Interviewer: The target is an anti-sigma factor antagonist from Streptomyces: MEEGQYYPRLDGPRRAAGGTTVLELRGDLDILAVSVLSDRLDEFTGAQGADLVIDLRAVTFIDCAGLSLLSRARHRTRQRGGRLRLTGVVAGGSVARLLRMTGLRGDFETVPEEAGSEDALAADGADRDGLPAGADDIAVA

The starting binder is a nanobody, numbered sequentially along its chain: QVQLQESGGGLVQAGGSLRLSCAASGSTSGTLYDTWYRQAPGKQREWVATMFIGGLTDYASSVEGRFTLSRDNAKNTVYLQMNSLKPEDTAVYYCNLRIGRTDYWGQGTQVTVSS

Folding the sequences together gives this model.
């Protein structure tokens, strides 16, 4: 039986400029994805100081079980001094809708989808103006 | 609204066990996280364990292997099973429930582990 476009897969790692590691998730992010992807994701998110981008452009569906993969990945990374960003969150797509509906959109930093270029992720200038985000930002977790 | 009732704290000898409960009242539809924190006197609040939407968990290294989260959906309750307790586990334990963008907190339950 060949694996279809809906079978959950993790492709990568791919190194972007500046030491960022990109992991591409593909297919349906559901309870099967939890079963088949959790250990592999834990290898990356358990590293100290990891700088990760999860690319979601090839995700075809996500439910609460799949959201658990993303939430756990973010949490594990931050607890170990790293950061995790999402890319490929298509406007109007399944991932964007679920993040909005659950209120988790503000928990995830997103970056623009790049057209195969490594440089867009490395160009993140983190030097802020010092202005606080005026927001109902929920930072406690 | 949602109210959280923590229970199960108390005094226990080192090496003993306790099970903490966090019972939620009200609508918990859309719960994203169930998290335990603890705070010893004079110390910063410390993350202990989190259960994520969909059932995955993560634990602080100081408690991994000794503490276990579980959930009873019918009772709308999250449990923290604490085994092999150490005096260093002495703290007030707080339950946090994230629904949407809102965090709900319990009042805390005292755990005291004597040597």
């Amino acid at each position: 039986m060949e694996e279809g476009q809906y079978y959950p897969r993790l492709d990568g790692p791919r190194r972007a400029a500046g030491g960022t590691t990109v992991l591409e998730l593909r297919g349906d992010l559901d309870i099967l994805a939890v079963s088949v992807l959790s250990d592999r994701l834990d290898e990356f998110t358990g590293a100290q100081g990891a700088d990760l981008v999860i690319d979601l452009r090839a995700v075809t569906f996500i439910d609460c079980a799949g959201l658990s993969l993303l939430s756990r990945a973010r949490h594990r990374t931050r607890q170990r001094g790293g950061r995790l960003r999402l890319t490929g969150v298509v406007a109007g797509g399944s991932v964007a809708r679920l993040l909005r509906m659950t209120g988790l959109r503000g928990d995830f930093e997103t970056v623009p989808e790049e057209a195969g270029s490594e440089d867009a992720l490395a160009a993140d200038g983190a030097d802020r103006d010092g202005l606080p985000a005026g927001a109902d930002d929920i930072a406690v977790a | 609204q949602v109210q959280l009732q923590e229970s199960g704290g108390g005094l226990v000898q080192a090496g003993g066990s306790l099970r903490l409960s966090c019972a939620a009242s009200g609508s918990t539809s859309g719960t994203l996280y169930d998290t335990w924190y603890r705070q010893a006197p004079g110390k910063q609040r410390e993350w202990v364990a989190t259960m994520f939407i969909g059932g995955l968990t993560d634990y602080a290294s100081s408690v991994e292997g000794r503490f276990t989260l579980s959930r009873d959906n019918a009772k709308n309750t999250v449990y923290l099973q604490m085994n092999s307790l150490k005096p260093e586990d002495t703290a007030v334990y707080y339950c946090n429930l994230r629904i949407g963008r809102t965090d709900y907190w319990g009042q805390g339950t005292q755990v005291t582990v004597s040597s």

Where do they meet?

Designer: Mostly on the target's helices. In the binder's CDR2, F52, I53 and L56 cover the stretch from target C64 to H75, and D58 forms salt bridges with target R76 and R80. CDR1 and CDR3 reach the target around T102 to D107. All structures and binding effects here are computed rather than measured, and may be mistaken.

Interviewer: Each round builds on the best design so far, the template. We begin with L56→A and R101→D. Binder L56 rests against target V34, S68, L69 and R72, and R101 against G103. Is predicted binding enhanced?

Designer: No, diminished. A56 only grazes R72, and D101 has no lasting contact. Lost packing is a likely cause, though the two effects cannot be separated.

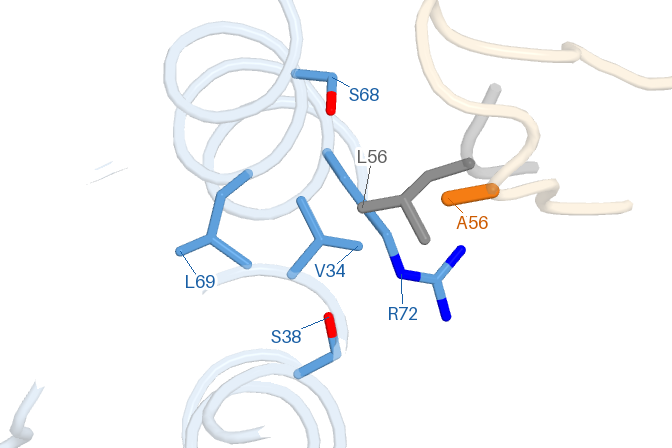
L56→A near target V34, S68, L69 and R72, with the old side chain gray, the new one orange and target residues blue. Throughout, dashed lines are the polar contacts of just the one model drawn; some don't hold up in repeat predictions, and the text doesn't count them.

Interviewer: Does L56→Y, replacing that same leucine, compromise recognition?

Designer: No, predicted recognition improves greatly, and this becomes the template. Y56 lies against target V34, S38 and R72, where its ring probably suits both the valine and the arginine's flat end. The binder shifts, and its W105 leaves target V140. Binder Y33 now meets target S71, while R98 and R101 meet T102.

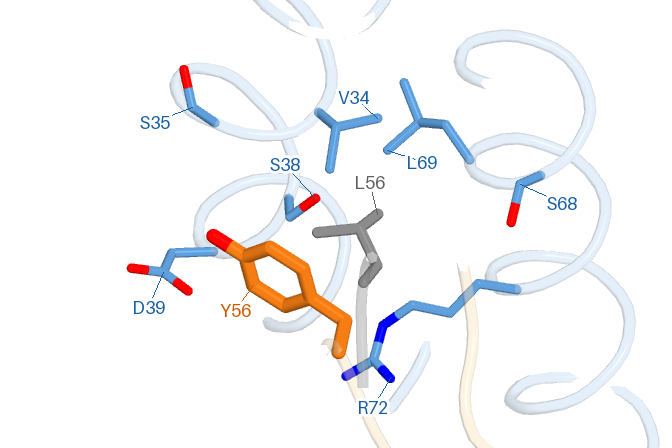
L56→Y near target V34, S38 and R72.

Interviewer: R101→Q replaces the arginine resting on target T102. Is the variant tighter or looser than the template?

Designer: Looser, as modelled. Q101 settles on target G103 and the binder moves. Its T50 gains a hydrogen bond to target H75, but L32 loses target C64 and S68, and F52 loses S71. The arginine may help hold the more favorable orientation.

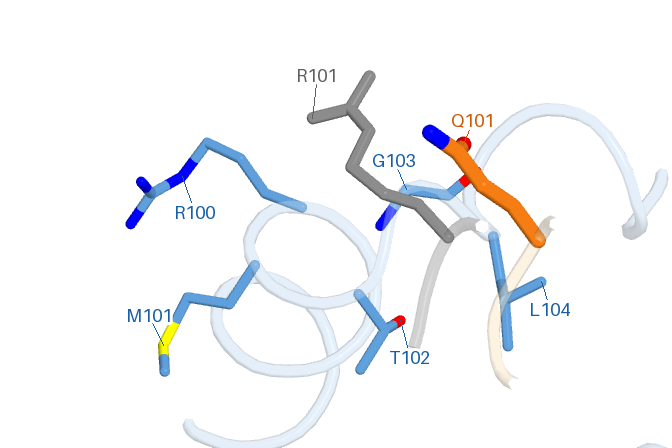
R101→Q near target T102, G103 and L104.

Interviewer: Binder Y59 only brushes target Q79. True or false: with Y59→T, the binder no longer binds as well as the template.

Designer: False; it is predicted to bind about as well. T59 makes no persistent contact, but there seems little to lose. The template stays.

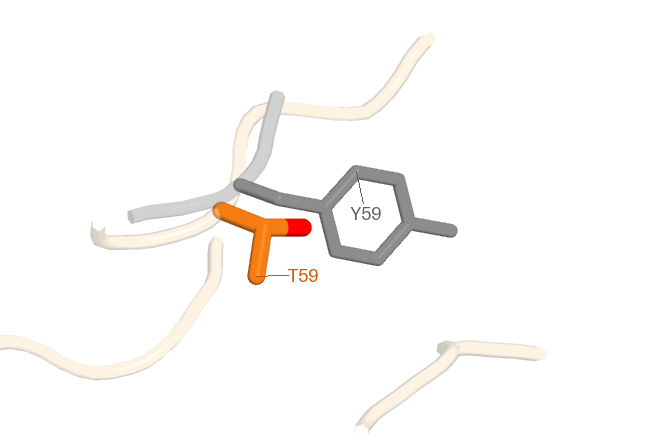
Y59→T, with no target residue close enough to draw.

Interviewer: And Y59→S, at the same spot by target Q79? Is binding enhanced?

Designer: No, essentially unaltered in the prediction. Serine also finds no stable partner, so this side chain appears to contribute little. The template keeps Y59.

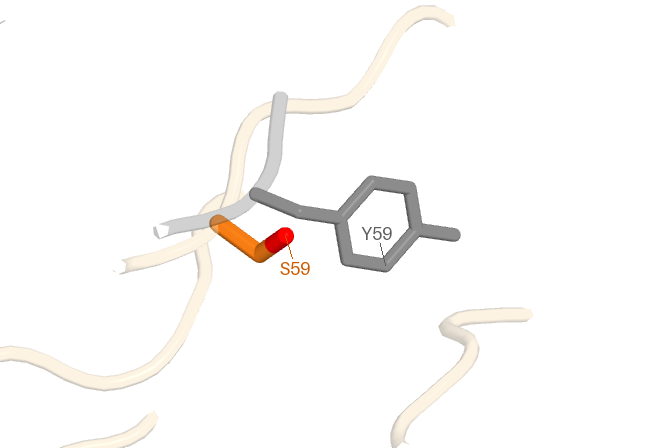
Y59→S, with no target residue close enough to draw.

Interviewer: Binder R98 hydrogen-bonds to the backbone of target T102. Does R98→V compromise recognition?

Designer: Yes, predicted recognition is severely compromised. The binder cannot be placed reliably, so its new contacts are unknown. Valine is short and its side chain cannot donate that hydrogen bond, which may explain the loss.

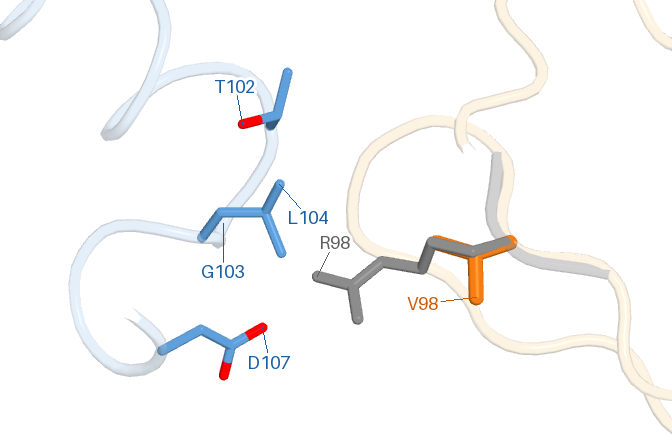
R98→V, laid onto the template's pose, near target T102, G103, L104 and D107.

Interviewer: Take Y33→R with R98→S. Binder Y33 leans on target S71, and R98 has that backbone bond. Tighter or looser?

Designer: Looser, by prediction. R33 packs against target H75 and hydrogen-bonds to it, while S98 has no regular partner. The pose shifts: binder T50 gains target H75, F52 trades S71 for R76, and L32 loses C64 and S68. The gains apparently do not cover the losses, but neither swap can be blamed alone.

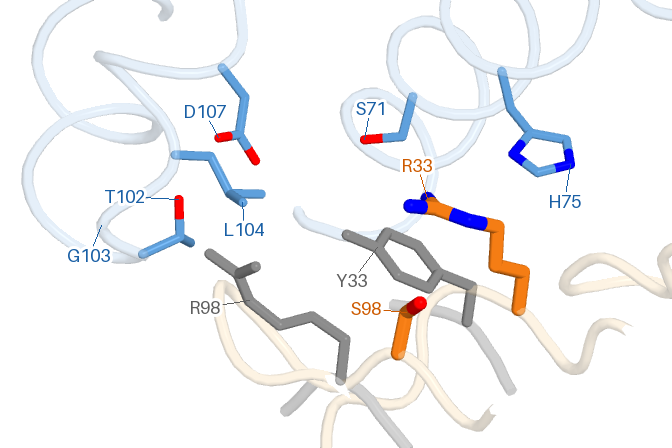
Y33→R and R98→S near target S71, H75, T102 and D107.

Interviewer: Y33→A and Y56→L replace the ring on target S71 and the ring on V34, S38 and R72. True or false: the variant no longer binds as well as the template.

Designer: True, it is expected to bind far less well, and it sits differently. A33 has no stable contact, and L56 returns to its original partners. Undoing the earlier tyrosine gain could account for much of this, so alanine's share is unclear.

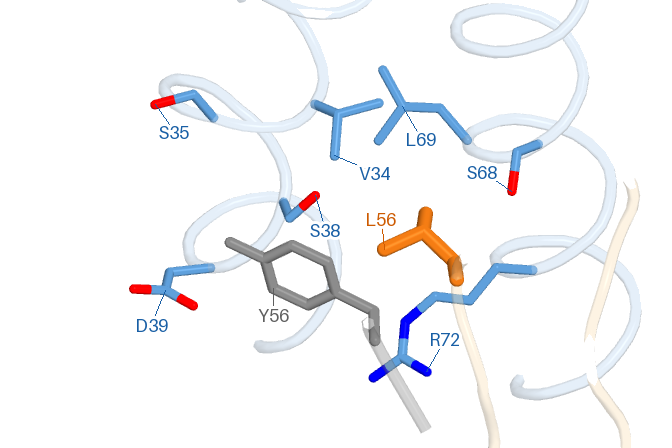
Y56→L near target V34, S38, S68, L69 and R72.

Interviewer: Y33→Q changes only the residue on target S71. Is binding enhanced?

Designer: No, predicted binding is greatly diminished. Q33 hardly reaches S71. Binder D58 loses its packing on target R76, although framework R45 picks up target I138. A flexible amide seems a poor substitute for the broad tyrosine ring.

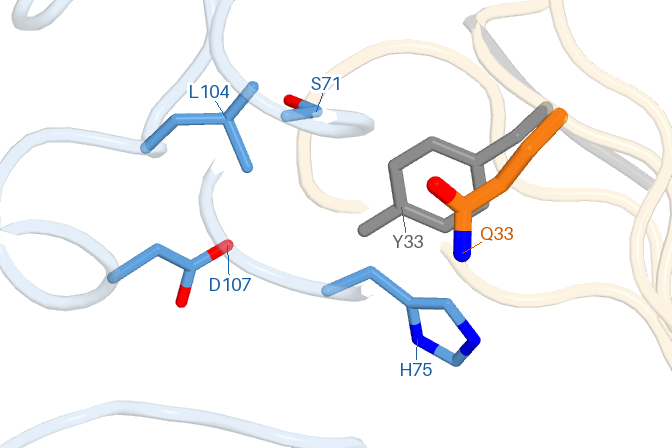
Y33→Q near target S71, H75, L104 and D107.

Interviewer: What about Y33→N with Y56→W, again replacing the tyrosines on target S71 and on V34, S38 and R72? Is recognition compromised?

Designer: Yes, heavily, in the prediction, and no dependable pose emerges. Asparagine may be too short or tryptophan too bulky, but this round cannot judge either alone.

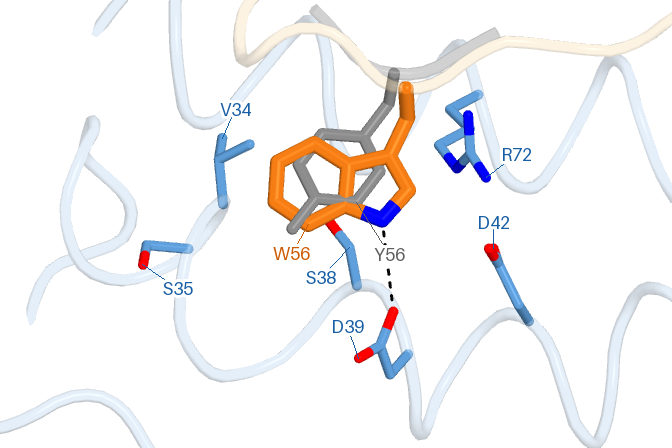
Y56→W near target V34, S38, D42 and R72.

Interviewer: Now Y56→F with D58→W. Y56 covers that same patch, and D58 pairs with target R76 and R80. Tighter or looser?

Designer: Far looser, as computed, with no trustworthy placement. Tryptophan cannot form the salt bridges, a plausible cause, but the missing hydroxyl at position 56 could matter too.

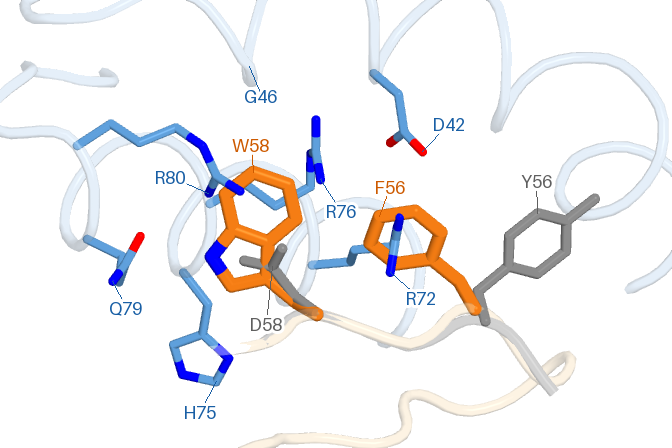
D58→W and Y56→F, laid onto the template's pose, near target R72, R76 and R80.

Interviewer: Binder F52 nestles against target S71, R72 and H75. True or false: with F52→E, binding falls short of the template's.

Designer: True, predicted binding is much weaker, and the pose is uncertain. Glutamate might seem a match for R72, but this spot probably needs the ring's surface, and burying a charge is costly.

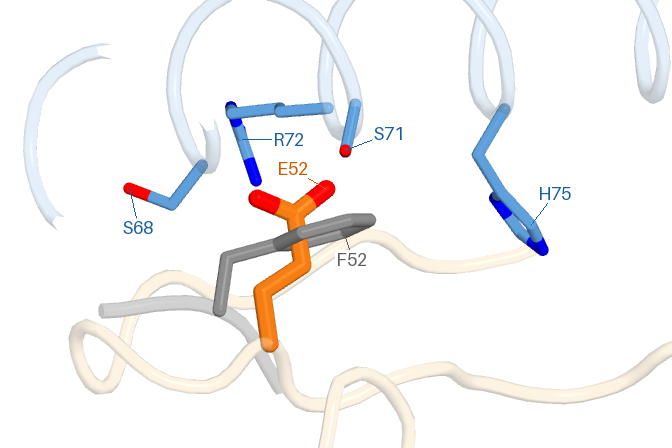
F52→E near target S68, S71, R72 and H75.

Interviewer: Y33→F removes just the hydroxyl from the tyrosine on target S71. Is binding enhanced?

Designer: No, it is sharply diminished in the prediction, and the binder finds no convincing position. That suggests the hydroxyl matters, though the template's contacts do not show why.

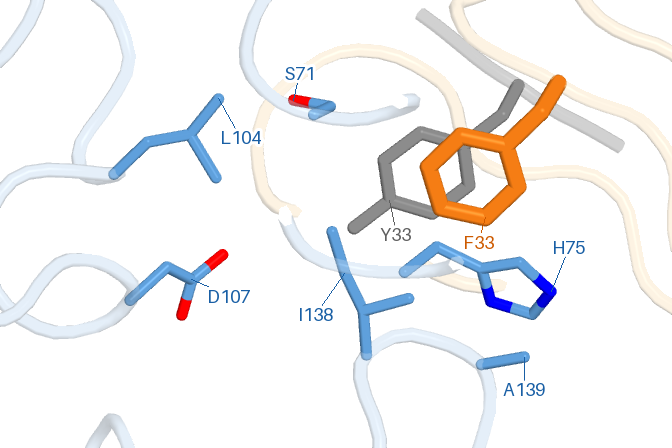
Y33→F near target S71, H75, L104 and D107.

Interviewer: Consider R98→K with G100→F. R98 bonds to the backbone of target T102, which G100 only skims. Do they compromise recognition?

Designer: No, predicted recognition improves, and both swaps join the template. K98 keeps the backbone bond and adds packing on target L104. F100 lightly touches target C64, M101 and T102. Unlike valine or serine, lysine remains a long, positive hydrogen-bond donor, which may help, but the credit belongs to the pair.

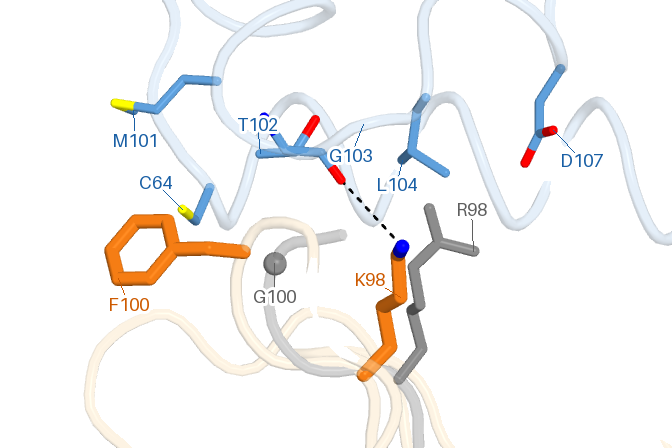
R98→K and G100→F near target C64, M101, T102 and L104.

Interviewer: G54→F replaces a glycine that just grazes target V34. Tighter or looser than the template?

Designer: Tighter, as modelled, so it is carried forward. F54 lies on target I31, V34 and A65, probably covering a hydrophobic patch that glycine leaves open. The pose adjusts: binder L32 trades target C64 and S68 for S71, Y33 moves from S71 to H75, and T50 hydrogen-bonds to H75.

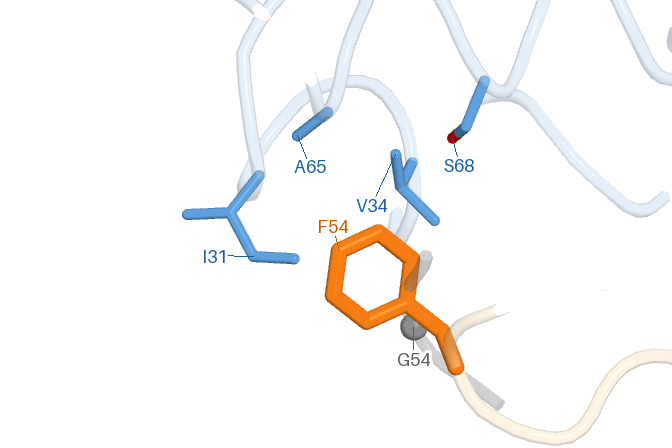
G54→F near target I31, V34, A65 and S68.

Interviewer: Which design comes out best overall?

Designer: The one carrying G54→F, L56→Y, R98→K and G100→F: QVQLQESGGGLVQAGGSLRLSCAASGSTSGTLYDTWYRQAPGKQREWVATMFIFGYTDYASSVEGRFTLSRDNAKNTVYLQMNSLKPEDTAVYYCNLKIFRTDYWGQGTQVTVSS

It is predicted to bind far better than the start, with a confidently modelled interface.

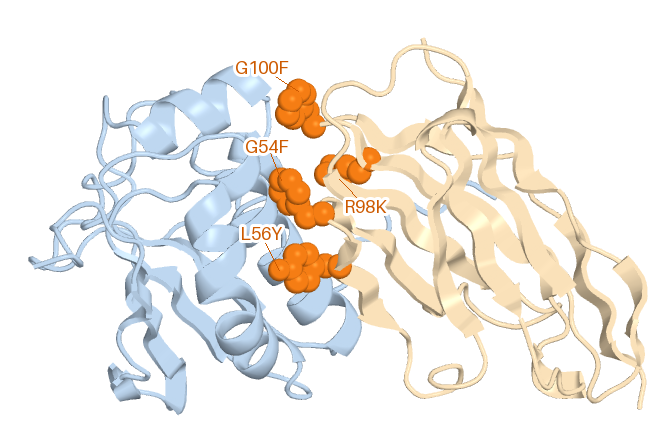
The whole final complex, with the target pale blue, the binder pale orange and side chains that differ from the start as orange spheres.

Interviewer: So what does this target want from a binder?

Designer: The predictions favor an aromatic CDR2: F54 on target I31, V34 and A65, Y56 on V34, S38 and R72, and F52 on R72, H75 and R76. Tyrosine at 56 brings the largest gain. Beside them, acidic D58 pairs with target R76 and R80, and in CDR1 tyrosine at 33 outperforms both glutamine and phenylalanine.

In CDR3, they favor a long, positive side chain at 98 together with a ring at 100. In the final model, K98 forms a salt bridge with target D107, and F100 rests on target C64, L67 and T102. Arginine is preferred at 101, while position 59 tolerates small polar residues.

They argue against glutamate at 52, valine at 98 and replacing Y33, even conservatively. Giving up the charge at 58 also looks risky, though that evidence comes only from a paired swap.